The target was a killer toxin Kp4 domain-containing protein from Basidiomycota. Its site combined a hydrophobic helix near the N-terminus with a patch of strands and loops, where tryptophans lay among polar side chains.

Target sequence: MKFFSAVSIAAAASTLASAATLPGLMKRQGNIDDRPTCGTTGDATLSDCQWLHDNWPDFPDWSPTCHYWGGSIQTAWRPACHGNCCVYVDWNGGLWADIQTAVGHLLGCGDKGKNTVNGVLQVVDSGRVCISNGDGCGDCFED

Starting design, a 66-residue, three-helix minibinder: GMTAVEAVKKVIAALKEEYPDSYDFIKAMNEFLSIVLTLAYELGSEDLEEAGEYLEKEISEEFKKQ

Folding the sequences together gives this model.
């Protein structure tokens, strides 16, 4: 077994400095894109997603993660589930209440006849919020 | 020699110094995480995979402070 070099990790750290161009401008993440993309993620149960939205947990659970390919390996967080409905964020998605609001918009992607819903919504200057079935990253963010 | 987790701890400390705003700090850690996980995959490295898991946990803990 070979230990990888600390030089690779240190070089990675120095490339992160360029990401600071807009640090202060991104603090207010209340802006939500009003048009979700429906039908592109794994099917969740609509009634479970409605329940999750209406009984929104007081606190997220930021421990569950999943990985997806987006030009490199990326991480999404899955802070809440109810039944066969989970919410994912590919970054910090904003304040917990703003994530709830995004889920509310995503319910509009539902098919009442099938009792299914899926979709992803861009939160301006923050990240994406997705609802899906809880399997892996729910097909939320790849592409 | 120094383990990948030990190196990640040093980078986290440096990022916290560079980005005192919690939002900027979390963003930098997420970008760092992508690099660590991608290297773990490319090299087939269990040590880098463990370091990625450690870093994910640290990001999750930082989210809780918001």
């Amino acid at each position: 077994m070979k230990f990888f070099s600390a030089v690779s990790i240190a070089a990675a750290a120095s490339t992160l400095a360029s990401a600071a161009t807009l640090p202060g401008l991104m603090k207010r993440q209340g802006n939500i894109d009003d048009r979700p993309t429906c039908g592109t993620t794994g099917d969740a149960t609509l009634s479970d997603c409605q329940w999750l939205h209406d009984n929104w947990p007081d606190f997220p659970d930021w421990s569950p993660t999943c990985h997806y390919w987006g030009g490199s390996i990326q991480t999404a967080w899955r802070p809440a589930c109810h039944g066969n409905c989970c919410v994912y964020v590919d970054w910090n998605g904003g304040l917990w209440a703003d994530i709830q609001t995004a889920v509310g918009h995503l319910l509009g992607c539902g098919d009442k006849g099938k009792n299914t819903v899926n979709g992803v919504l861009q939160v301006v200057d923050s990240g994406r919020v997705c609802i899906s079935n809880g399997d892996g990253c729910g097909d939320c963010f790849e592409d | 020699g120094m383990t990948a987790v030990e190196a990640v701890k040093k980078v986290i400390a440096a990022l916290k110094e560079e980005y005192p705003d919690s939002y900027d700090f979390i963003k930098a850690m997420n970008e760092f995480l992508s690099i660590v996980l991608t290297l773990a995959y490319e090299l087939g490295s269990e040590d880098l995979e463990e370091a990625g898991e450690y870093l994910e946990k640290e990001i999750s803990e930082e989210f809780k402070k918001q």

Nothing was measured at the bench: every structure was computed, and each effect was judged from a prediction of the interface. The starting design served as the first baseline, and mutations always refer to binder positions.

The first mutant, A28I with E56R, ranked far worse, and no reliable pose emerged. In the baseline, binder A28 only grazed target L16, whereas E56, on helix 3, hydrogen-bonded to target T65 and H67 and lay against T75. Arginine is longer and oppositely charged, so it probably could not take over those bonds, although A28I may have contributed.

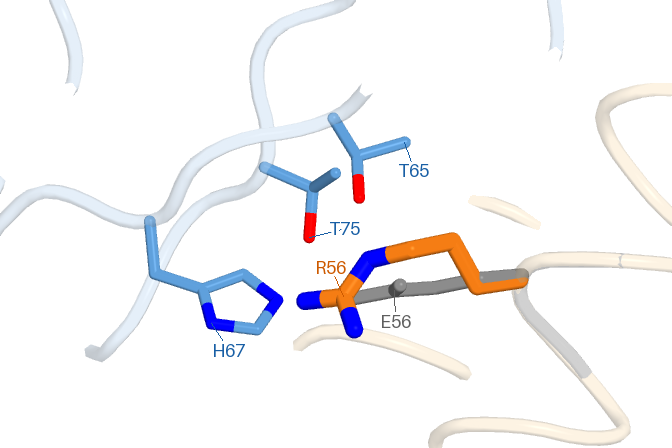
E56R laid onto the baseline pose near target T65, H67 and T75, with the old side chain gray, the new one orange and target residues blue, as in all close-ups. These views use one predicted model apiece and draw its polar contacts as dashes; the text goes by what most predictions agree on, which may be fewer bonds.

T38E, S60A and F63K together were predicted to destabilize the complex severely. Binder T38 had hydrogen-bonded to the backbone of target I73, S60 to target W77 and the W62 backbone, and F63 had rested against target W62, W77 and N92. Removing hydroxyls and putting a charge among tryptophans were both plausible causes, but the model could not place this mutant with confidence.

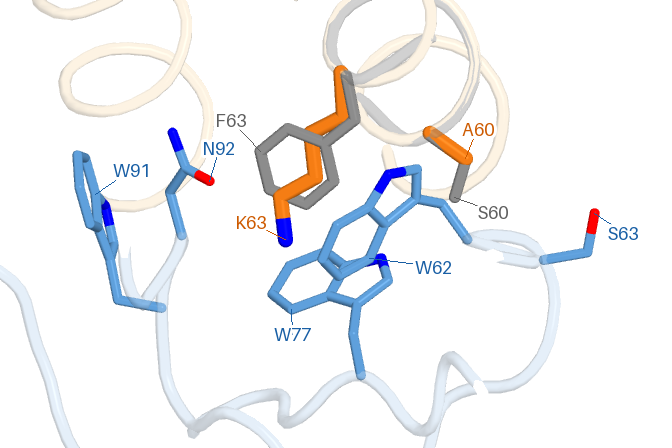
F63K and S60A laid onto the baseline pose near target W62, W77 and N92.

A28Q with T38S was predicted to boost binding and became the baseline. On helix 2, serine kept threonine's hydrogen bond to the target I73 backbone, while Q28 merely brushed target A20. Elsewhere, binder E56 gained a hydrogen bond to target T75 and F63 reached target W91, though F32 left target I9. The gain may have come from a subtle resettling, which could not be assigned to either mutation.

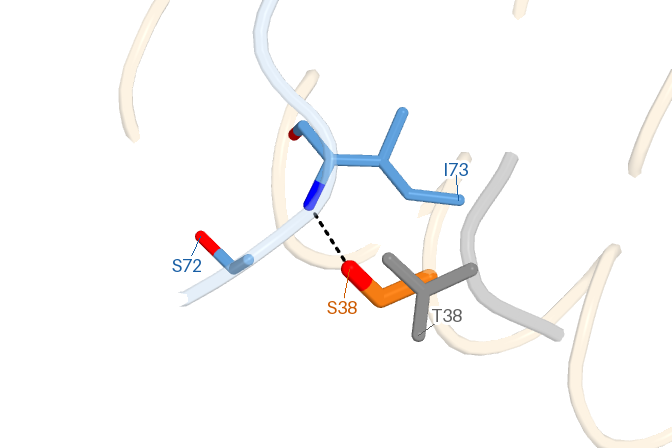
T38S beside target S72 and I73.

Pairing Y23V with F63Y was predicted to be very harmful, and left the binding mode uncertain. Binder Y23, early in helix 2, had leaned on target W91 and D125, and F63 on target W62, W77, W91 and N92. Valine would fall well short of a tyrosine's reach, whereas Y63 retained a ring, making position 23 the likelier cause.

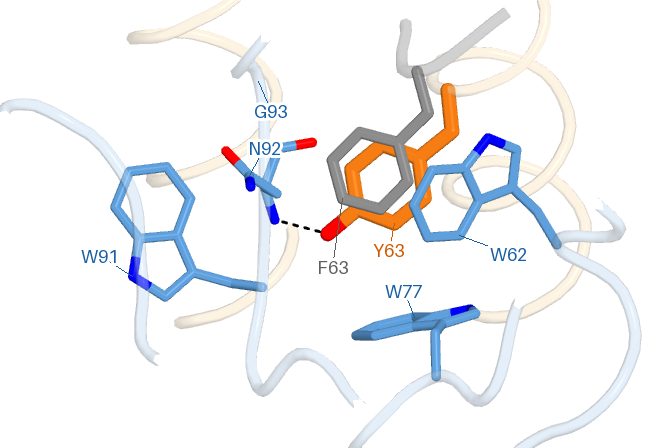
F63Y among target W62, W77, W91 and N92.

V11K and E31T were expected to diminish binding sharply. Binder V11, on helix 1, had just touched target A13; K11 made no lasting contact, and neither did the old or new residue at 31. The pose shifted, and binder Q66 lost a hydrogen bond to target N92. These contacts did little to explain so large a drop.

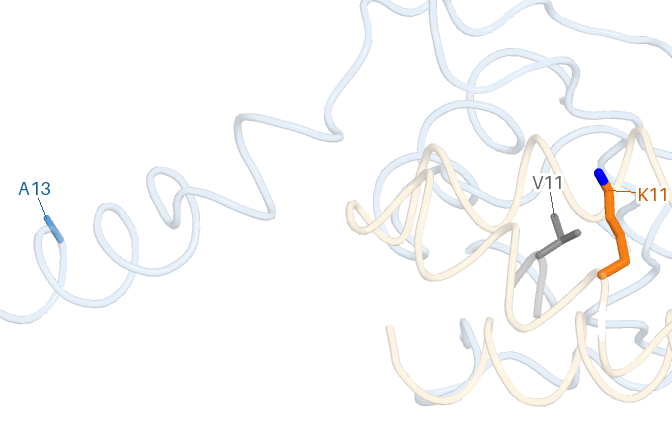
V11K near target A13.

With I35V and F63M, the design ranked much worse. The shorter V35 touched target A12 instead of L16. M63 kept target W62 and N92 and added G93, but gave up W77 and W91, and binder E56 no longer packed against target T75. A flexible methionine seemed a poor substitute for a flat ring among tryptophans, though I35V could have shared the blame.

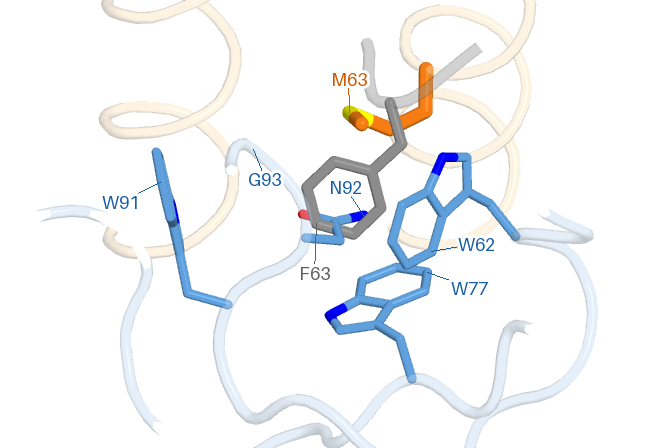
F63M with target W62, W77, W91, N92 and G93.

Combining I26D and Q28I was predicted to destabilize the complex greatly, and gave no dependable structure. Binder I26, on helix 2, had sat against target W91 and N92, while Q28 had hardly met the target. Aspartate would be costly to bury against an indole ring, but isoleucine at 28 had now appeared in two poor mutants and could not be cleared.

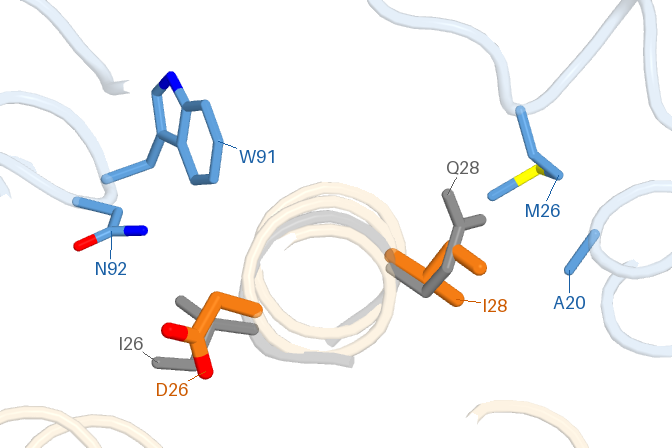
I26D and Q28I laid onto the baseline pose near target A20, M26, W91 and N92.

S22Y, Q28A and F63Y together ranked better, and were carried into a new baseline. Binder S22 had made no stable contact, but Y22 packed against target G93 and hydrogen-bonded to the N92 backbone. Y63 kept the phenylalanine's packing and also bonded to that backbone. Position 28 returned to alanine, grazing target L16.

Along the target helix, binder F32 regained I9, L39 met S8 and S45 hydrogen-bonded to S5, while binder N30 lost target W91 and Q66 its bond to target N92. Tyrosine plausibly suited the target loop by offering both a ring and a hydroxyl, although no mutation was isolated. The result also pointed toward Y23V as the trouble in the earlier F63Y mutant.

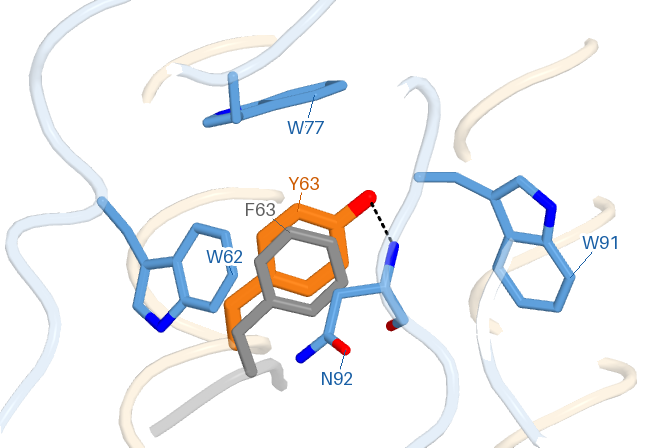
F63Y against target W62, W77, W91 and N92.

For K27M, L48F and Y63W, the prediction was a steep loss of binding, without a trustworthy pose. Binder K27 had lain against target W91, and L48, early in helix 3, against target S5 and I9. Larger rings at 48 and 63 may have crowded the interface, and tryptophan lacked the hydroxyl of Y63.

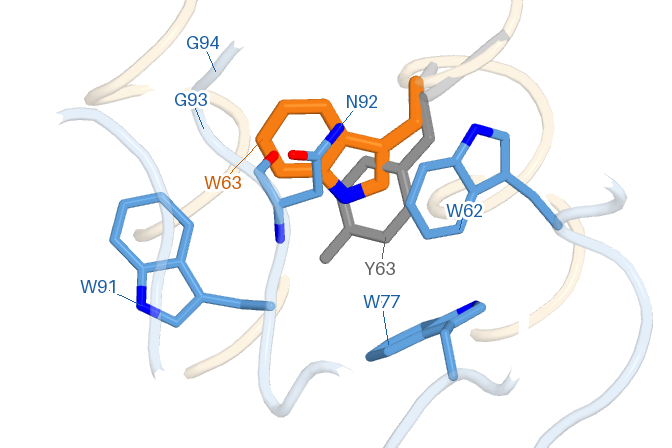
Y63W laid onto the baseline pose near target W62, W77, W91 and N92.

The mutant carrying T3I, L33I and E56R ranked far below the baseline and could not be docked convincingly. Binder T3 had no regular target partner, L33 had packed against target T75, and E56 had hydrogen-bonded to target T65, H67 and T75. A second poor result with arginine suggested that this polar patch preferred a carboxylate, though a β-branched isoleucine could also have disturbed helix 2.

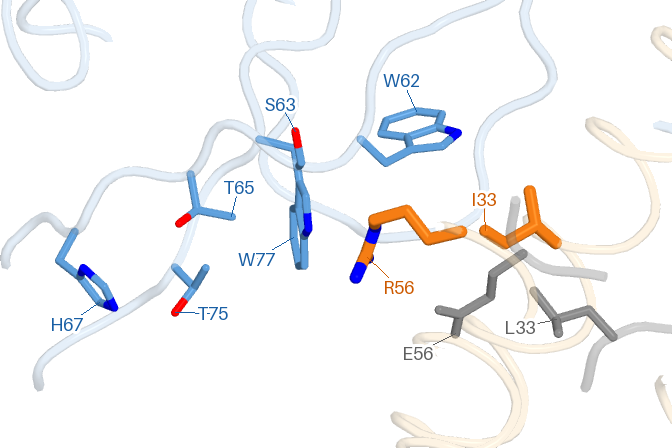
E56R and L33I near target T65, H67, T75 and W77.

L15I plus S34W was predicted to be strongly harmful. On helix 1, I15 lost the leucine's contact with target L16. Binder S34, midway along helix 2, had hydrogen-bonded to target S72, Q74 and the I73 backbone; W34 lay against S72 and Q74 but bonded only to S72. Binder L37 also left target I73, and the bonds from binder Y22 to target N92 and from E56 to target T65 disappeared. The bulky ring may have pushed the surfaces out of register.

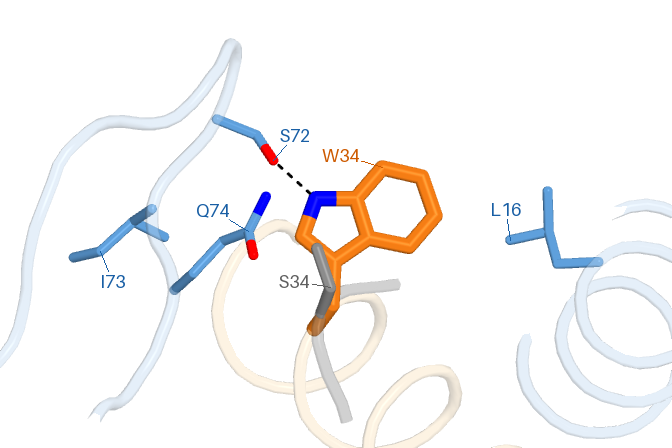
S34W beside target S72, I73 and Q74.

D47E, L48Y and Y63W were predicted to diminish binding greatly, with the complex left poorly defined. Binder D47 had rested on target K2 and S5, next to where L48 met target S5 and I9. Once again, an aromatic at 48 came with tryptophan at 63, so crowding at one position could not be told from crowding at the other.

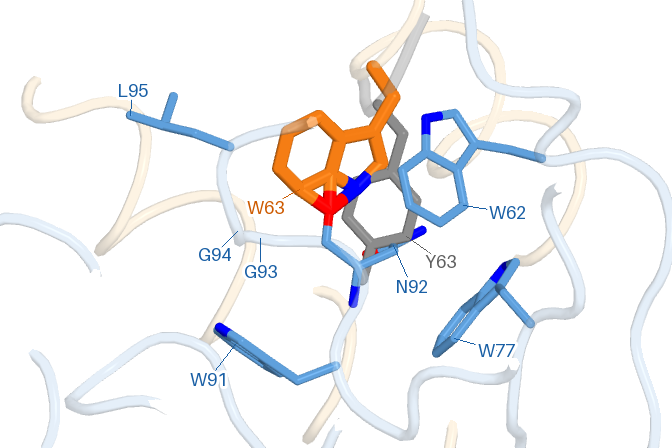
Y63W near target W62, W77, W91, N92 and G93.

Introducing T3L, V8F and S34Y gave a much worse ranking and no credible pose. Position 3 had been away from the interface, but binder V8, on helix 1, had packed against target I9. Phenylalanine there may have been too large, and tyrosine at 34 was unlikely to reproduce the serine's short-range hydrogen bonds.

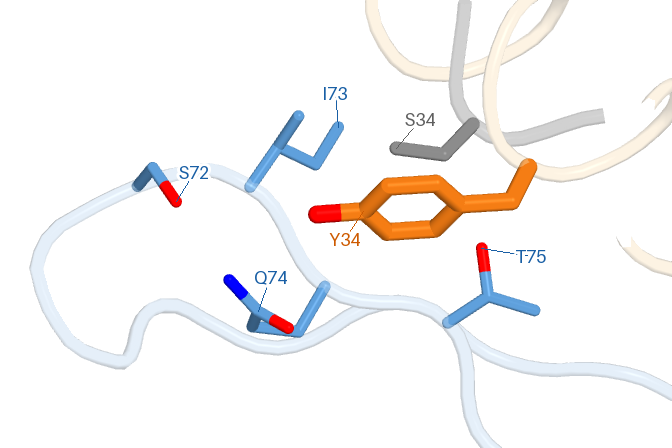
S34Y near target S72, I73, Q74 and T75.

A7W, D24L and S34H were predicted to destabilize the complex, though less drastically. Binder W7 kept alanine's contact with target I9 and added A12, while L24 lost aspartate's contact with target M26. H34 bonded to target Q74 but no longer to S72 or I73. Binder V11 left target A13, Y22 lost its bond to target N92, and N30 moved from target W77 to W91. The extra packing apparently did not repay the lost polar contacts.

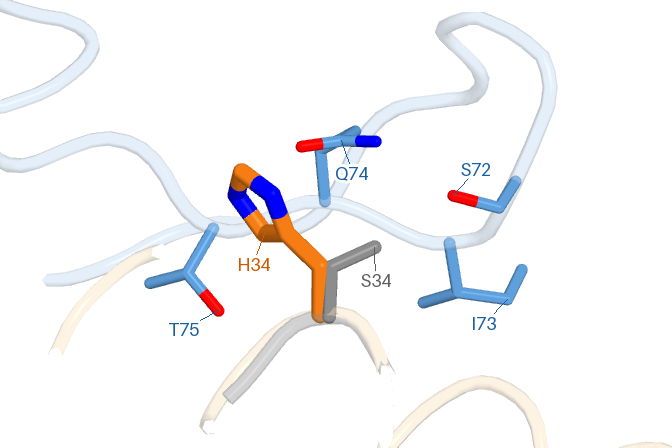
S34H beside target S72, I73 and Q74.

The combination of L15V, Y22I and K27R ranked far worse, with the binder's placement unresolved. Valine would shorten the reach from position 15 to target L16, isoleucine could not supply a side-chain hydrogen bond to target N92, and arginine changed the group lying on target W91. Any of these could have mattered.

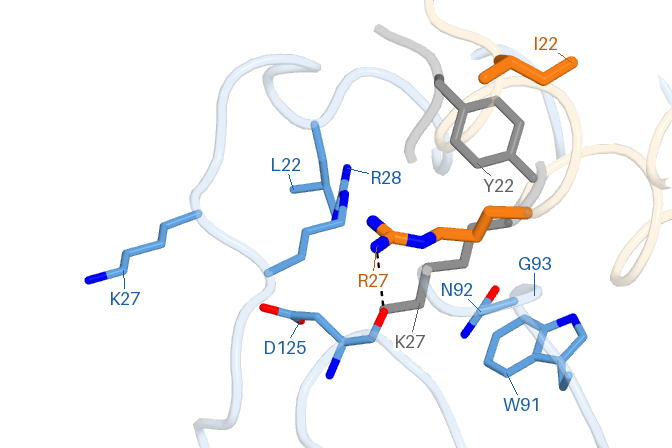
K27R and Y22I near target R28, W91, N92 and G93.

F32K with S34W was expected to harm binding badly, and yielded no settled pose. Binder F32, on helix 2, had covered target I9 and L16, a nonpolar surface ill suited to lysine's charge. Every mutant with a ring at 34 had fared poorly, consistent with a need for a small residue there, though each carried other mutations.

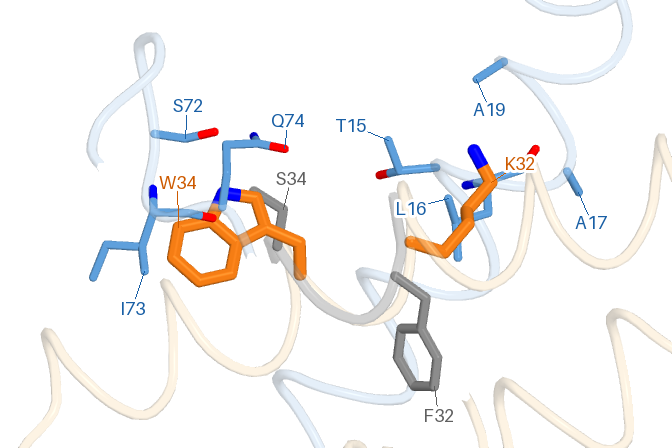
S34W and F32K laid onto the baseline pose near target L16, S72, I73 and Q74.

D24E and E56H together were predicted to destabilize the complex heavily, and no convincing arrangement was found. Lengthening binder D24, which had touched target M26, looked the milder change. Histidine at 56, like arginine, removed the carboxylate facing target T65, H67 and T75, and was the more probable cause.

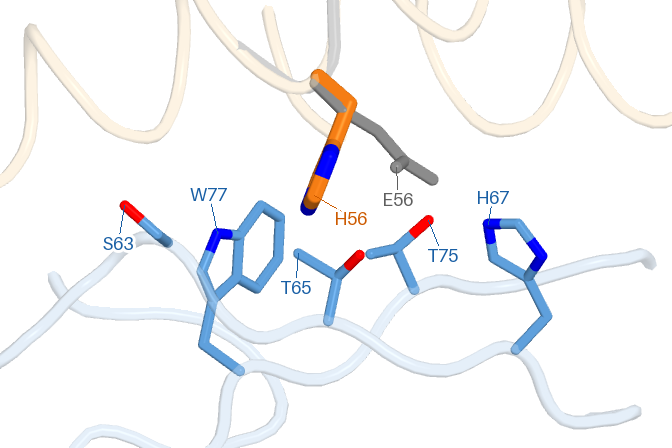
E56H laid onto the baseline pose near target T65, H67 and T75.

A7V, N30W and Y63M ranked well below the baseline, a large drop that left no reliable structure. Binder A7 had touched target I9, and N30, on helix 2, target W77. Both were enlarged and may have clashed, while methionine again removed the ring that had nestled among the target's tryptophans.

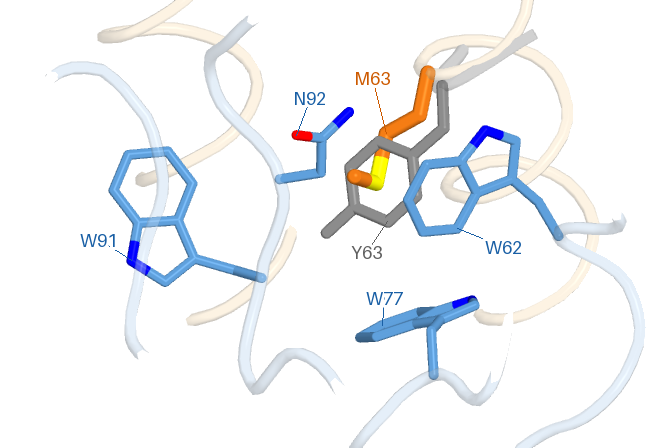
Y63M laid onto the baseline pose near target W62, W77, W91 and N92.

The best design was the baseline set by the eighth mutant. It differed from the start by S22Y, T38S and F63Y, ranked far better, and had a confidently predicted interface.

Final sequence: GMTAVEAVKKVIAALKEEYPDYYDFIKAMNEFLSIVLSLAYELGSEDLEEAGEYLEKEISEEYKKQ

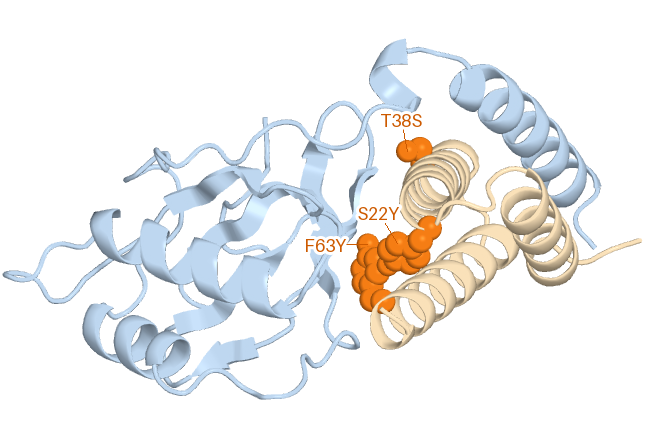
The final complex, with the target pale blue, the binder pale orange and side chains that differ from the start shown as orange spheres.

Because mutations always came in groups, the preferences at single positions remained inferences. Around target W62, W77 and the W91–G93 loop, the predictions favored tyrosines at binder positions 22, 23 and 63, able both to pack and to hydrogen-bond to the backbone, supported by I26, K27 and S60. Against target S72–Q74 they favored small hydroxyl side chains, serine at 34 and 38, and against target T65, H67 and T75, glutamate at 56. The target helix from I9 to L16 was met by nonpolar binder residues, including V8, V11, L15, F32, I35 and L48.

The predictions disfavored mutants with rings at 34 or 48, arginine or histidine at 56, or lysine, methionine or tryptophan at 63. Those that put a charge at 11, 26 or 32, or shortened the reach of 15, 23 or 35, also ranked worse.